The target was an LTXXQ motif family protein from Chitinophagaceae.

Target sequence: MKKLFFLVVLFTMVYSTKVDAQQNGDRDPAAMMQRMKERIKPSLIEKTKLTDAQADKVIEINFSNQRKRRDIRMDQTLTDEERTKKNTELLEAQNASLKAIPLTDDQVKDVNTFFEEMRKEQMQRRQNSGNGGN

Starting antibody Fv, with each chain numbered sequentially: VH: EVQLVQSGAEVKKPGSSVKVSCKASGGSFLNDTISWVRQAPGQGLEWMGGIIPMLSYANYAQKFQGRVTITADESTSTAYMELSSLRSEDTAVYYCARMEYEGLDYVSWGQGTLVTVSS VL: NFMLTQPHSVSESPGKTVTISCTRSSGNIAKNFVYWYQQRPGSAPTTVIYRSSKRPSGVPDRFSGSIDSSSNSASLTISGLKTEDEADYYCQSPDSDFKYIVFGGGTKLTVL

A model of the two together, with the target as the first chain:
Amino acid sequence: MKKLFFLVVLFTMVYSTKVDAQQNGDRDPAAMMQRMKERIKPSLIEKTKLTDAQADKVIEINFSNQRKRRDIRMDQTLTDEERTKKNTELLEAQNASLKAIPLTDDQVKDVNTFFEEMRKEQMQRRQNSGNGGN
Amino acid sequence: EVQLVQSGAEVKKPGSSVKVSCKASGGSFLNDTISWVRQAPGQGLEWMGGIIPMLSYANYAQKFQGRVTITADESTSTAYMELSSLRSEDTAVYYCARMEYEGLDYVSWGQGTLVTVSS
Amino acid sequence: NFMLTQPHSVSESPGKTVTISCTRSSGNIAKNFVYWYQQRPGSAPTTVIYRSSKRPSGVPDRFSGSIDSSSNSASLTISGLKTEDEADYYCQSPDSDFKYIVFGGGTKLTVL
């Protein structure tokens, strides 16, 4: 009885410990998203004239797609052609998601321009920091 | 070029806390992740956690959850790591490192801070 | 949940080539970048390979990094070994969600 219970508890504890060791970073995704919106939304609304509700959804879509773009970038099994294709498909899916908010075609263009400008500023800062870059 | 300068060595008693600072100069502080990594004598590198300063969002290794707090002060470009309830096995060199945001930049390391926990 | 396993030590003569392996226990090594750090005694680590195969400015081209999907491993190769290459070497890779970072156990390179 105690030996069987000990083995079950030990197995459960090892399982839990491994899972806990893996899952240590995502403490509050809602709080992270809220911080993202606080940092980006004022500039986004100023440049695109979106409503507050539209801007929230735009930021959520952009954050989800940044994660997907990172996964494509880090996937060393892809050829350059496959990577280009996946990035194109992701942009098309992003534009469809933006239209479904809804946004007009002009608003979608303005949103894409806003985030392209942000990425350019980040790349310029990294080049200026002397990282040698891409 | 980014430079990371850490606070000086500390000697602490068991049960106390330590707070190590890491000041970034040159380059972007807000757009990168600052990680904290420790190395006990004769041991390997062990990740403790990190922060995204732009978001004030910190992640911790499960081993340190509940004992470590990582913060950043945007106005001084400084990250902090505070480790509480210190034990002798927490004796280590504590490094901060600028980790690549989204896997694009290479890592820069601080010089390290020796924390000695002894009675 | 993954580990990176490195040999505890390797040694080789000056002028020769050494390869240090870094094996990922679960998931796919090729889906995340691998980084390599050199650490001399009493010093902070320095980056010798980033993004699996790229060298920072100032790192000699005799340092190279590669990925082998079939063994789920990364390798650091140092050709033309010099006595100054004697150091501890660590591999590192993030999880796919970039939530945590894993270091290998480290490899002591001795140049005899």
């Amino acid at each position: 009885m105690k030996k069987l219970f000990f083995l079950v508890v030990l197995f459960t504890m090892v399982y839990s410990t491994k899972v806990d060791a893996q899952q240590n970073g995502d403490r509050d995704p809602a709080a992270m998203m809220q911080r993202m919106k606080e940092r980006i939304k004022p500039s986004l609304i100023e440049k695109t004239k979106l409503t507050d509700a539209q801007a929230d959804k735009v930021i959520e879509i952009n954050f989800s797609n940044q994660r997907k773009r990172r996964d494509i970038r880090m996937d060393q099994t892809l050829t350059d052609e496959e990577r280009t294709k996946k990035n194109t498909e992701l942009l098309e899916a992003q534009n469809a998601s933006l239209k479904a908010i809804p946004l007009t075609d002009d608003q979608v263009k303005d949103v894409n321009t806003f985030f392209e400008e942000m990425r350019k500023e980040q790349m310029q800062r990294r080049q200026n920091s002397g990282n040698g870059g891409n | 070029e980014v430079q990371l300068v850490q606070s000086g060595a500390e000697v602490k008693k068991p049960g106390s806390s330590v707070k190590v600072s890491c000041k970034a100069s040159g380059g972007s502080f807000l757009n990168d992740t600052i990680s904290w990594v420790r190395q006990a004598p004769g041991q390997g590198l062990e990740w403790m956690g990190g922060i995204i300063p732009m978001l004030s969002y910190a992640n911790y290794a499960q081993k340190f959850q509940g004992r470590v707090t990582i913060t950043a002060d945007e106005s001084t470009s400084t990250a902090y790591m505070e480790l509480s309830s210190l034990r002798s096995e927490d004796t280590a060199v504590y490094y901060c490192a600028r980790m690549e945001y989204e896997g694009l930049d290479y890592v820069s390391w601080g010089q390290g801070t020796l924390v000695t926990v002894s009675s | 949940n993954f580990m990176l396993t490195q040999p505890h030590s390797v040694s080789e003569s000056p002028g020769k080539t050494v390869t240090i392996s870094c094996t990922r226990s679960s998931g796919n090594i090729a889906k995340n970048f691998v980084y390599w750090y050199q650490q001399r005694p009493g010093s902070a680590p320095t980056t010798v390979i980033y993004r699996s195969s790229k060298r920072p400015s100032g790192v000699p081209d005799r340092f190279s990094g590669s990925i082998d999907s079939s063994s789920n491993s990364a390798s650091l190769t140092i050709s033309g070994l010099k006595t100054e290459d004697e150091a501890d070497y660590y591999c590192q890779s993030p999880d796919s969600d970039f939530k945590y970072i894993v270091f290998g156990g480290g490899t002591k390179l001795t140049v005899l």

All structures and effects described here were predicted by computation, and none was tested experimentally.

## Heavy-chain Glu100Asp

The first mutant carried Glu100Asp in heavy-chain CDR-H3, where the glutamate had no stable contact with the target. It was predicted to help binding and became the working design. The aspartate formed a salt bridge with target Arg126 as the complex shifted, while heavy-chain Asp32 and Asp105 gave up theirs. The shorter side chain probably positioned the same negative charge better.

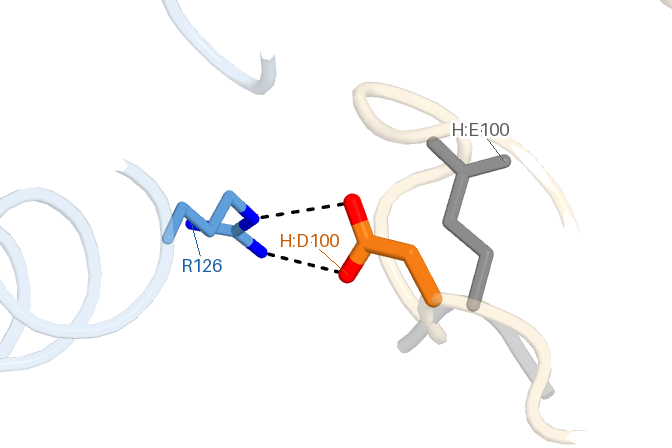
Heavy-chain Glu100Asp beside target Arg126, with the old side chain in gray, the new one in orange and the target in blue. Dashes in these pictures mark polar contacts in a single prediction; the text follows the consensus of the predictions, so the two can differ.

## Heavy-chain Leu104Phe

Heavy-chain Leu104, also in CDR-H3, lay against target Arg73 and Arg126. Engineered into the working design, Leu104Phe loosened predicted binding and was dropped. The phenylalanine met target Met74 instead, and heavy-chain Glu102 lost contact with target Arg126. The rigid ring may have fitted poorly beside the arginines.

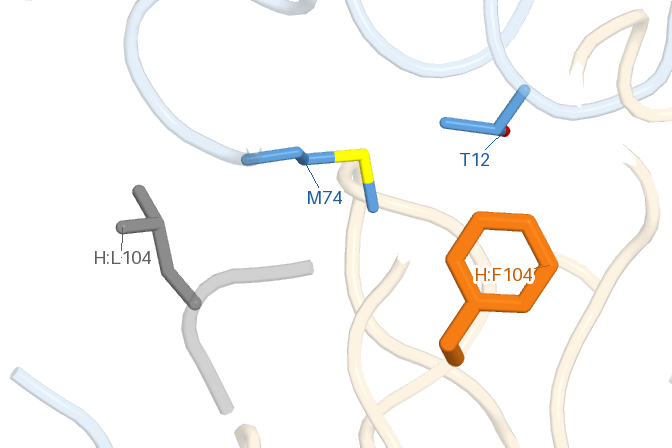
Heavy-chain Leu104Phe with target Thr12 and Met74, the old binder overlaid on the new pose.

## Light-chain Ser52Gly

In CDR-L2, light-chain Ser52 hydrogen-bonded to target Gln76. Relative to the working design, Ser52Gly seemed to disfavor complex formation in the model, so serine stayed. Glycine only grazed the glutamine, suggesting that the serine hydroxyl had helped secure this target loop.

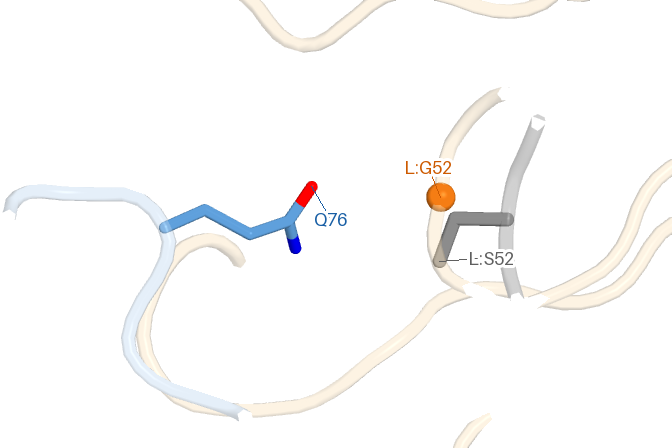
Light-chain Ser52Gly beside target Gln76.

## Light-chain Phe33Ser

Light-chain Phe33 in CDR-L1 rested against target Arg73, Met74 and Gln76. Grafting Phe33Ser onto the working design greatly loosened its predicted grip, and the mutant was discarded. Serine reached only Met74, and heavy-chain Glu102 and Leu104 lost contact with target Arg126. A small polar residue probably could not replace the ring's broad surface.

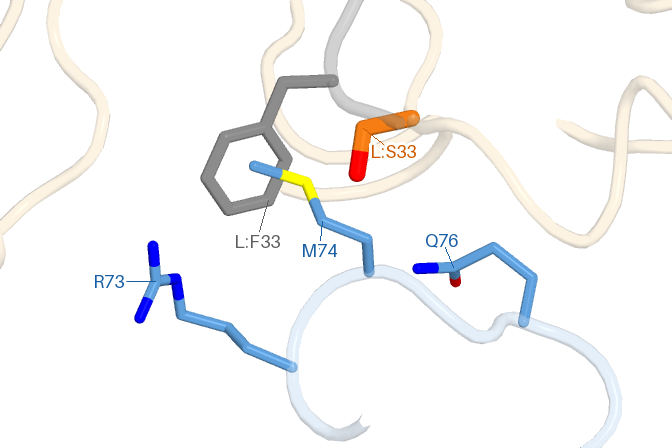
Light-chain Phe33Ser with target Arg73, Met74 and Gln76.

## Heavy-chain Tyr106Arg

Consider heavy-chain Tyr106Arg, which replaced a CDR-H3 tyrosine that just brushed target Asn131. It was predicted to hurt binding and was not kept. Arginine found no lasting partner, and heavy-chain Glu102 and Leu104 came away from target Arg126. Extra positive charge may have been unwelcome near this arginine-rich surface.

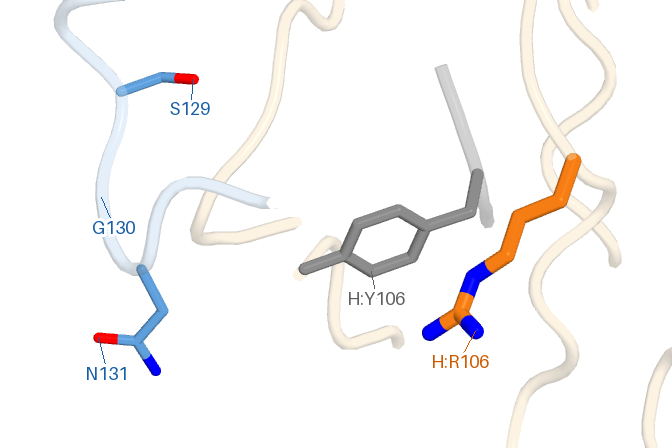
Heavy-chain Tyr106Arg near target Ser129, Gly130 and Asn131.

## Heavy-chain Met54Phe

Heavy-chain Met54 in CDR-H2 leaned on target Arg39 and hydrogen-bonded to it through its own backbone. Introduced into the working design, Met54Phe tightened predicted binding and was carried forward. Phenylalanine retained those interactions and also reached target Ile40, likely covering more of the helix's nonpolar surface.

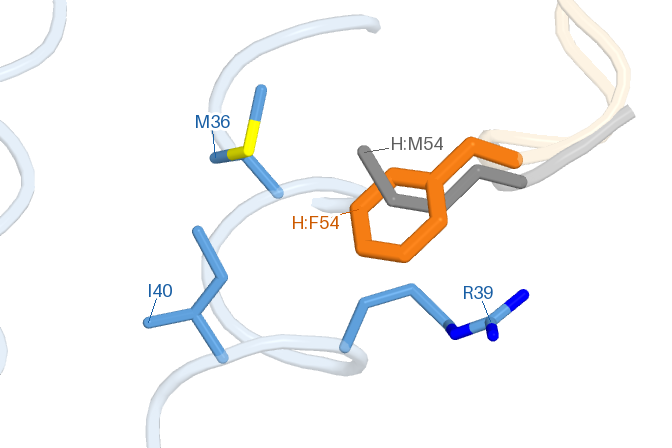
Heavy-chain Met54Phe with target Met36, Arg39 and Ile40.

## Heavy-chain Thr33Val

Heavy-chain Thr33 in CDR-H1 made no consistent target contact. Compared with the working design, Thr33Val seemed to leave modelled complex formation largely unaffected, so threonine remained. Valine did not engage the target either, which may explain why exchanging a hydroxyl for a methyl mattered little.

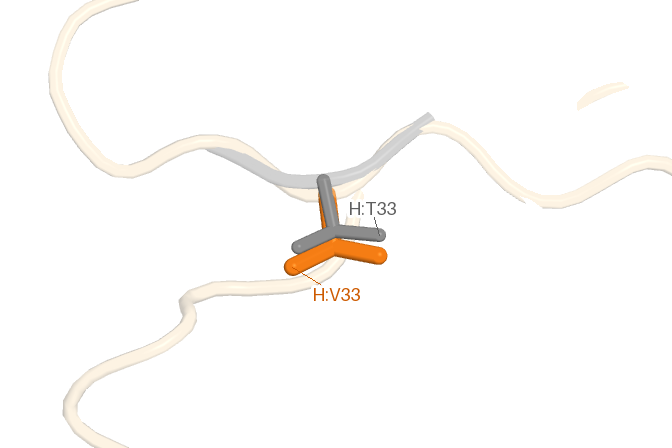
Heavy-chain Thr33Val, the old binder overlaid on the new pose, with no target residue close enough to draw.

## Light-chain Asn32Ser

Light-chain Asn32 in CDR-L1 used its backbone to hydrogen-bond to target Gln76. Grafting Asn32Ser onto the working design left its predicted grip about the same, and asparagine was retained. Serine made the same bond, presumably because that bond did not require a particular side chain.

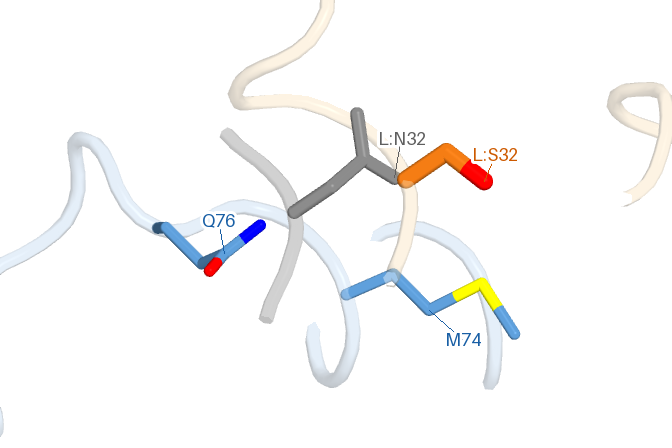
Light-chain Asn32Ser with target Met74 and Gln76.

## Light-chain Lys99Ala

Let's talk about light-chain Lys99Ala, at a CDR-L3 position that only skimmed target Gly25. It was predicted to help binding and joined the working design. Alanine had no persistent target contact, but the complex rearranged: heavy-chain Trp47 met target Gln22, light-chain Met3 met target Ala21, and light-chain Asp95 hydrogen-bonded to target Asn24. Removing the long, charged lysine may have let this target loop settle closer.

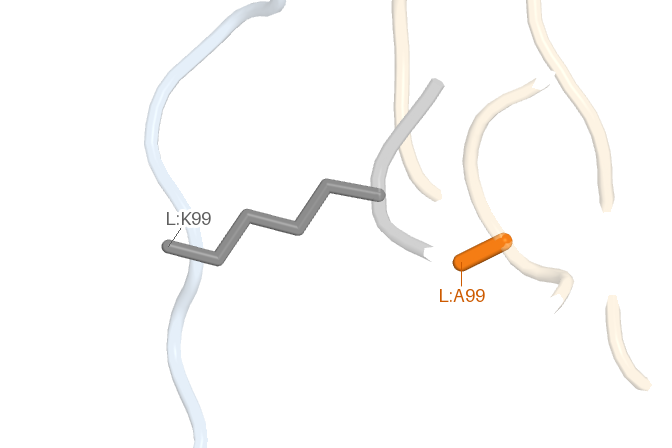
Light-chain Lys99Ala, the old binder overlaid on the new pose, with no target residue close enough to draw.

## Heavy-chain Leu55Ser

Heavy-chain Leu55 in CDR-H2 nestled among target Met32, Arg35 and Met36. Engineered into the working design, Leu55Ser weakened predicted binding and was set aside. Serine still touched Arg35 and Met36 but lost Met32. This methionine-rich helix face likely suited the larger, hydrophobic leucine.

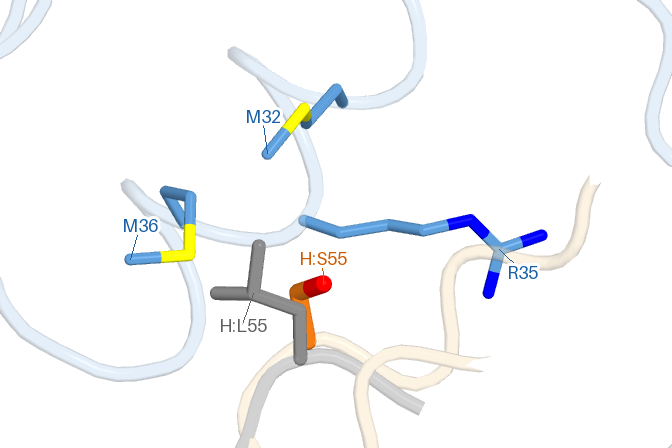
Heavy-chain Leu55Ser with target Met32, Arg35 and Met36.

## Heavy-chain Tyr57Thr

Heavy-chain Tyr57 in CDR-H2 stretched across target Asp28, Ala31, Met32 and Arg35, hydrogen-bonding to the Asp28 backbone. Relative to the working design, Tyr57Thr appeared to disfavor the modelled complex and was not adopted. Threonine touched target Asp26 and Met32 and hydrogen-bonded to Arg35, but lost Asp28 and Ala31. The new interactions apparently did not make up for the ring's reach.

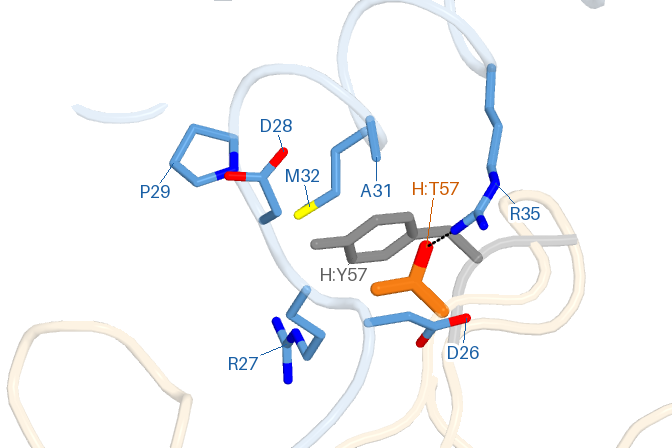
Heavy-chain Tyr57Thr with target residues including Asp26, Asp28, Ala31, Met32 and Arg35.

## Light-chain Asn32Thr

Light-chain Asn32 still had its backbone hydrogen bond to target Gln76. Grafting Asn32Thr onto the working design left its computed grip essentially unchanged, and asparagine again stayed. Threonine preserved the bond, although a neighboring one from light-chain Ala30 disappeared. As with serine, the backbone seemed to matter more than the side chain.

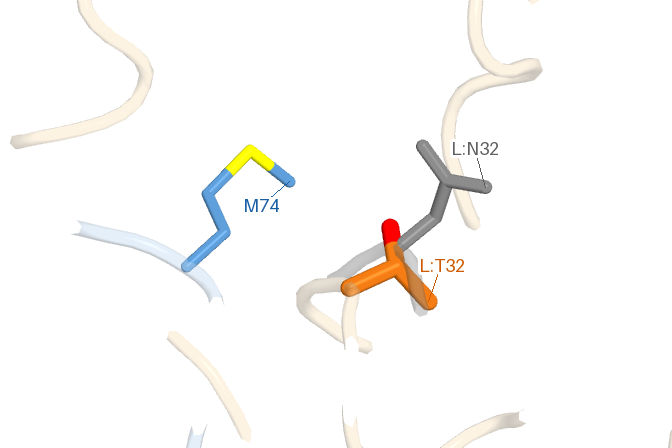
Light-chain Asn32Thr near target Met74.

## Heavy-chain Phe54Met

Take heavy-chain Phe54Met, which restored methionine where the ring lay against target Arg39 and Ile40. It was predicted to hurt binding, so phenylalanine was kept. Methionine maintained the interactions with Arg39 but missed Ile40, supporting the idea that this hydrophobic contact underlay the ring's advantage.

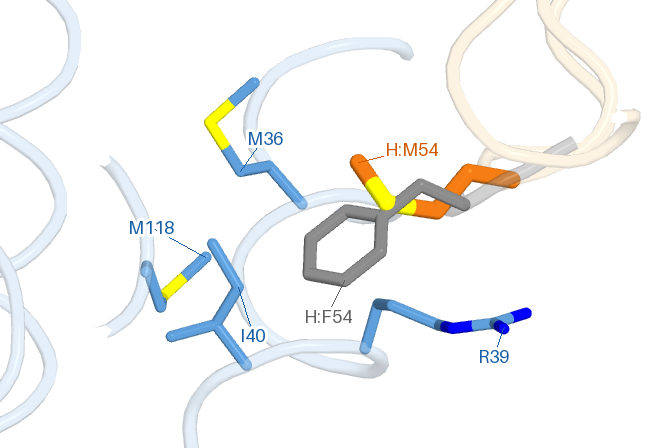
Heavy-chain Phe54Met with target Met36, Arg39, Ile40 and Met118.

## Light-chain Ser53Asn

Light-chain Ser53 in CDR-L2 had no regular partner on the target. Relative to the working design, Ser53Asn seemed to leave predicted complex formation much as it was, and serine remained. Asparagine found no partner either, suggesting that the position lay outside the binding surface.

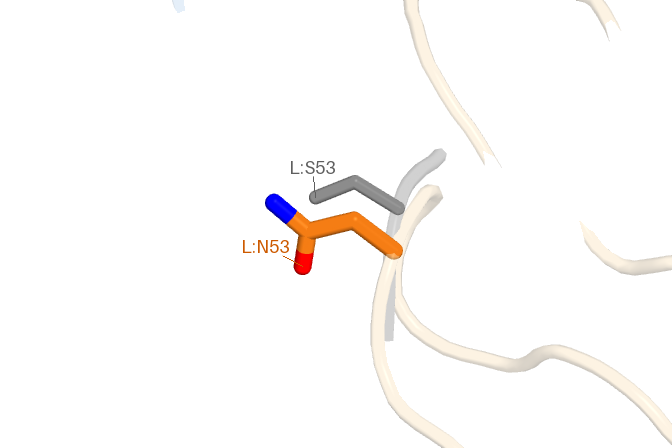
Light-chain Ser53Asn, with no target residue close enough to draw.

## Heavy-chain Tyr57Asp

Heavy-chain Tyr57 still covered target Asp28, Ala31, Met32 and Arg35. Grafting Tyr57Asp onto the working design loosened its predicted grip, so tyrosine stayed. Aspartate formed salt bridges with target Arg27 and Arg35 and still touched Met32, but the heavy-chain framework lost contacts with target Gln22, Gln23 and Gly25. As with threonine, new polar interactions probably could not replace a ring that helped hold this region in place.

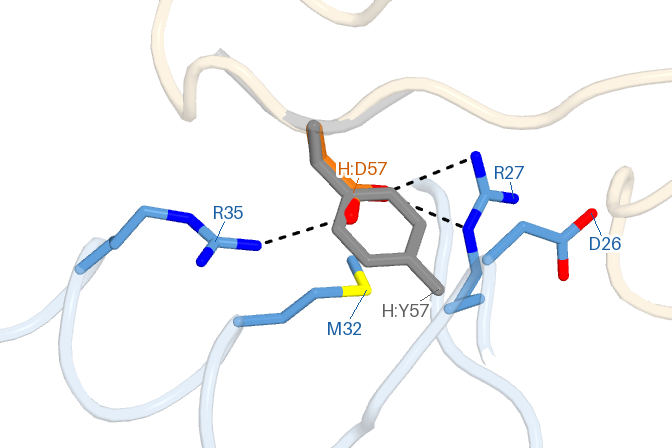
Heavy-chain Tyr57Asp with target Asp26, Arg27, Met32 and Arg35, the old binder overlaid on the new pose.

## The final design

The best design combined heavy-chain Glu100Asp and Met54Phe with light-chain Lys99Ala. It was predicted to bind far better than the starting antibody, and its interface was modelled with confidence.

Final sequence: VH: EVQLVQSGAEVKKPGSSVKVSCKASGGSFLNDTISWVRQAPGQGLEWMGGIIPFLSYANYAQKFQGRVTITADESTSTAYMELSSLRSEDTAVYYCARMDYEGLDYVSWGQGTLVTVSS VL: NFMLTQPHSVSESPGKTVTISCTRSSGNIAKNFVYWYQQRPGSAPTTVIYRSSKRPSGVPDRFSGSIDSSSNSASLTISGLKTEDEADYYCQSPDSDFAYIVFGGGTKLTVL

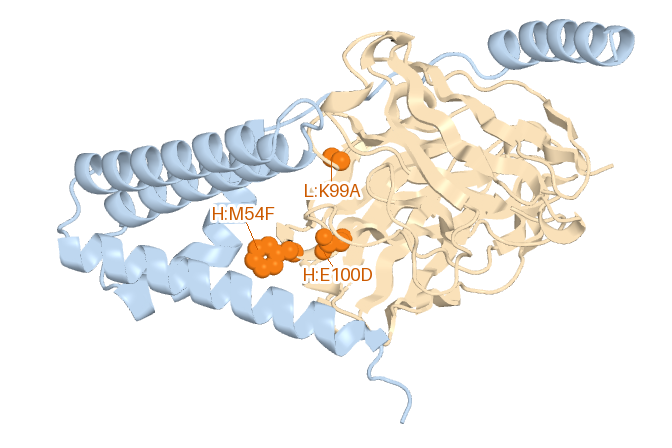
The whole final complex, with the target in pale blue, the binder in pale orange and the side chains that differ from the start as orange spheres.

## What the target wanted from a binder

Along the target helix from Met32 to Ile40, the predictions favored large hydrophobic or aromatic side chains: heavy-chain Phe54, Leu55 and Tyr57. At target Arg126 they favored a short acid, heavy-chain Asp100. Around target Arg73 to Gln76, they favored an aromatic ring at light-chain Phe33, a hydroxyl at light-chain Ser52 and an aliphatic side chain at heavy-chain Leu104. Near the target loop from Ala21 to Gly25, the small light-chain Ala99 was preferred to lysine.

Conservative mutations at heavy-chain Thr33 and at light-chain Asn32 and Ser53 made little difference. The predictions argued against a ring in place of heavy-chain Leu104, an arginine in place of heavy-chain Tyr106, and small polar replacements for heavy-chain Leu55, heavy-chain Tyr57 and, above all, light-chain Phe33.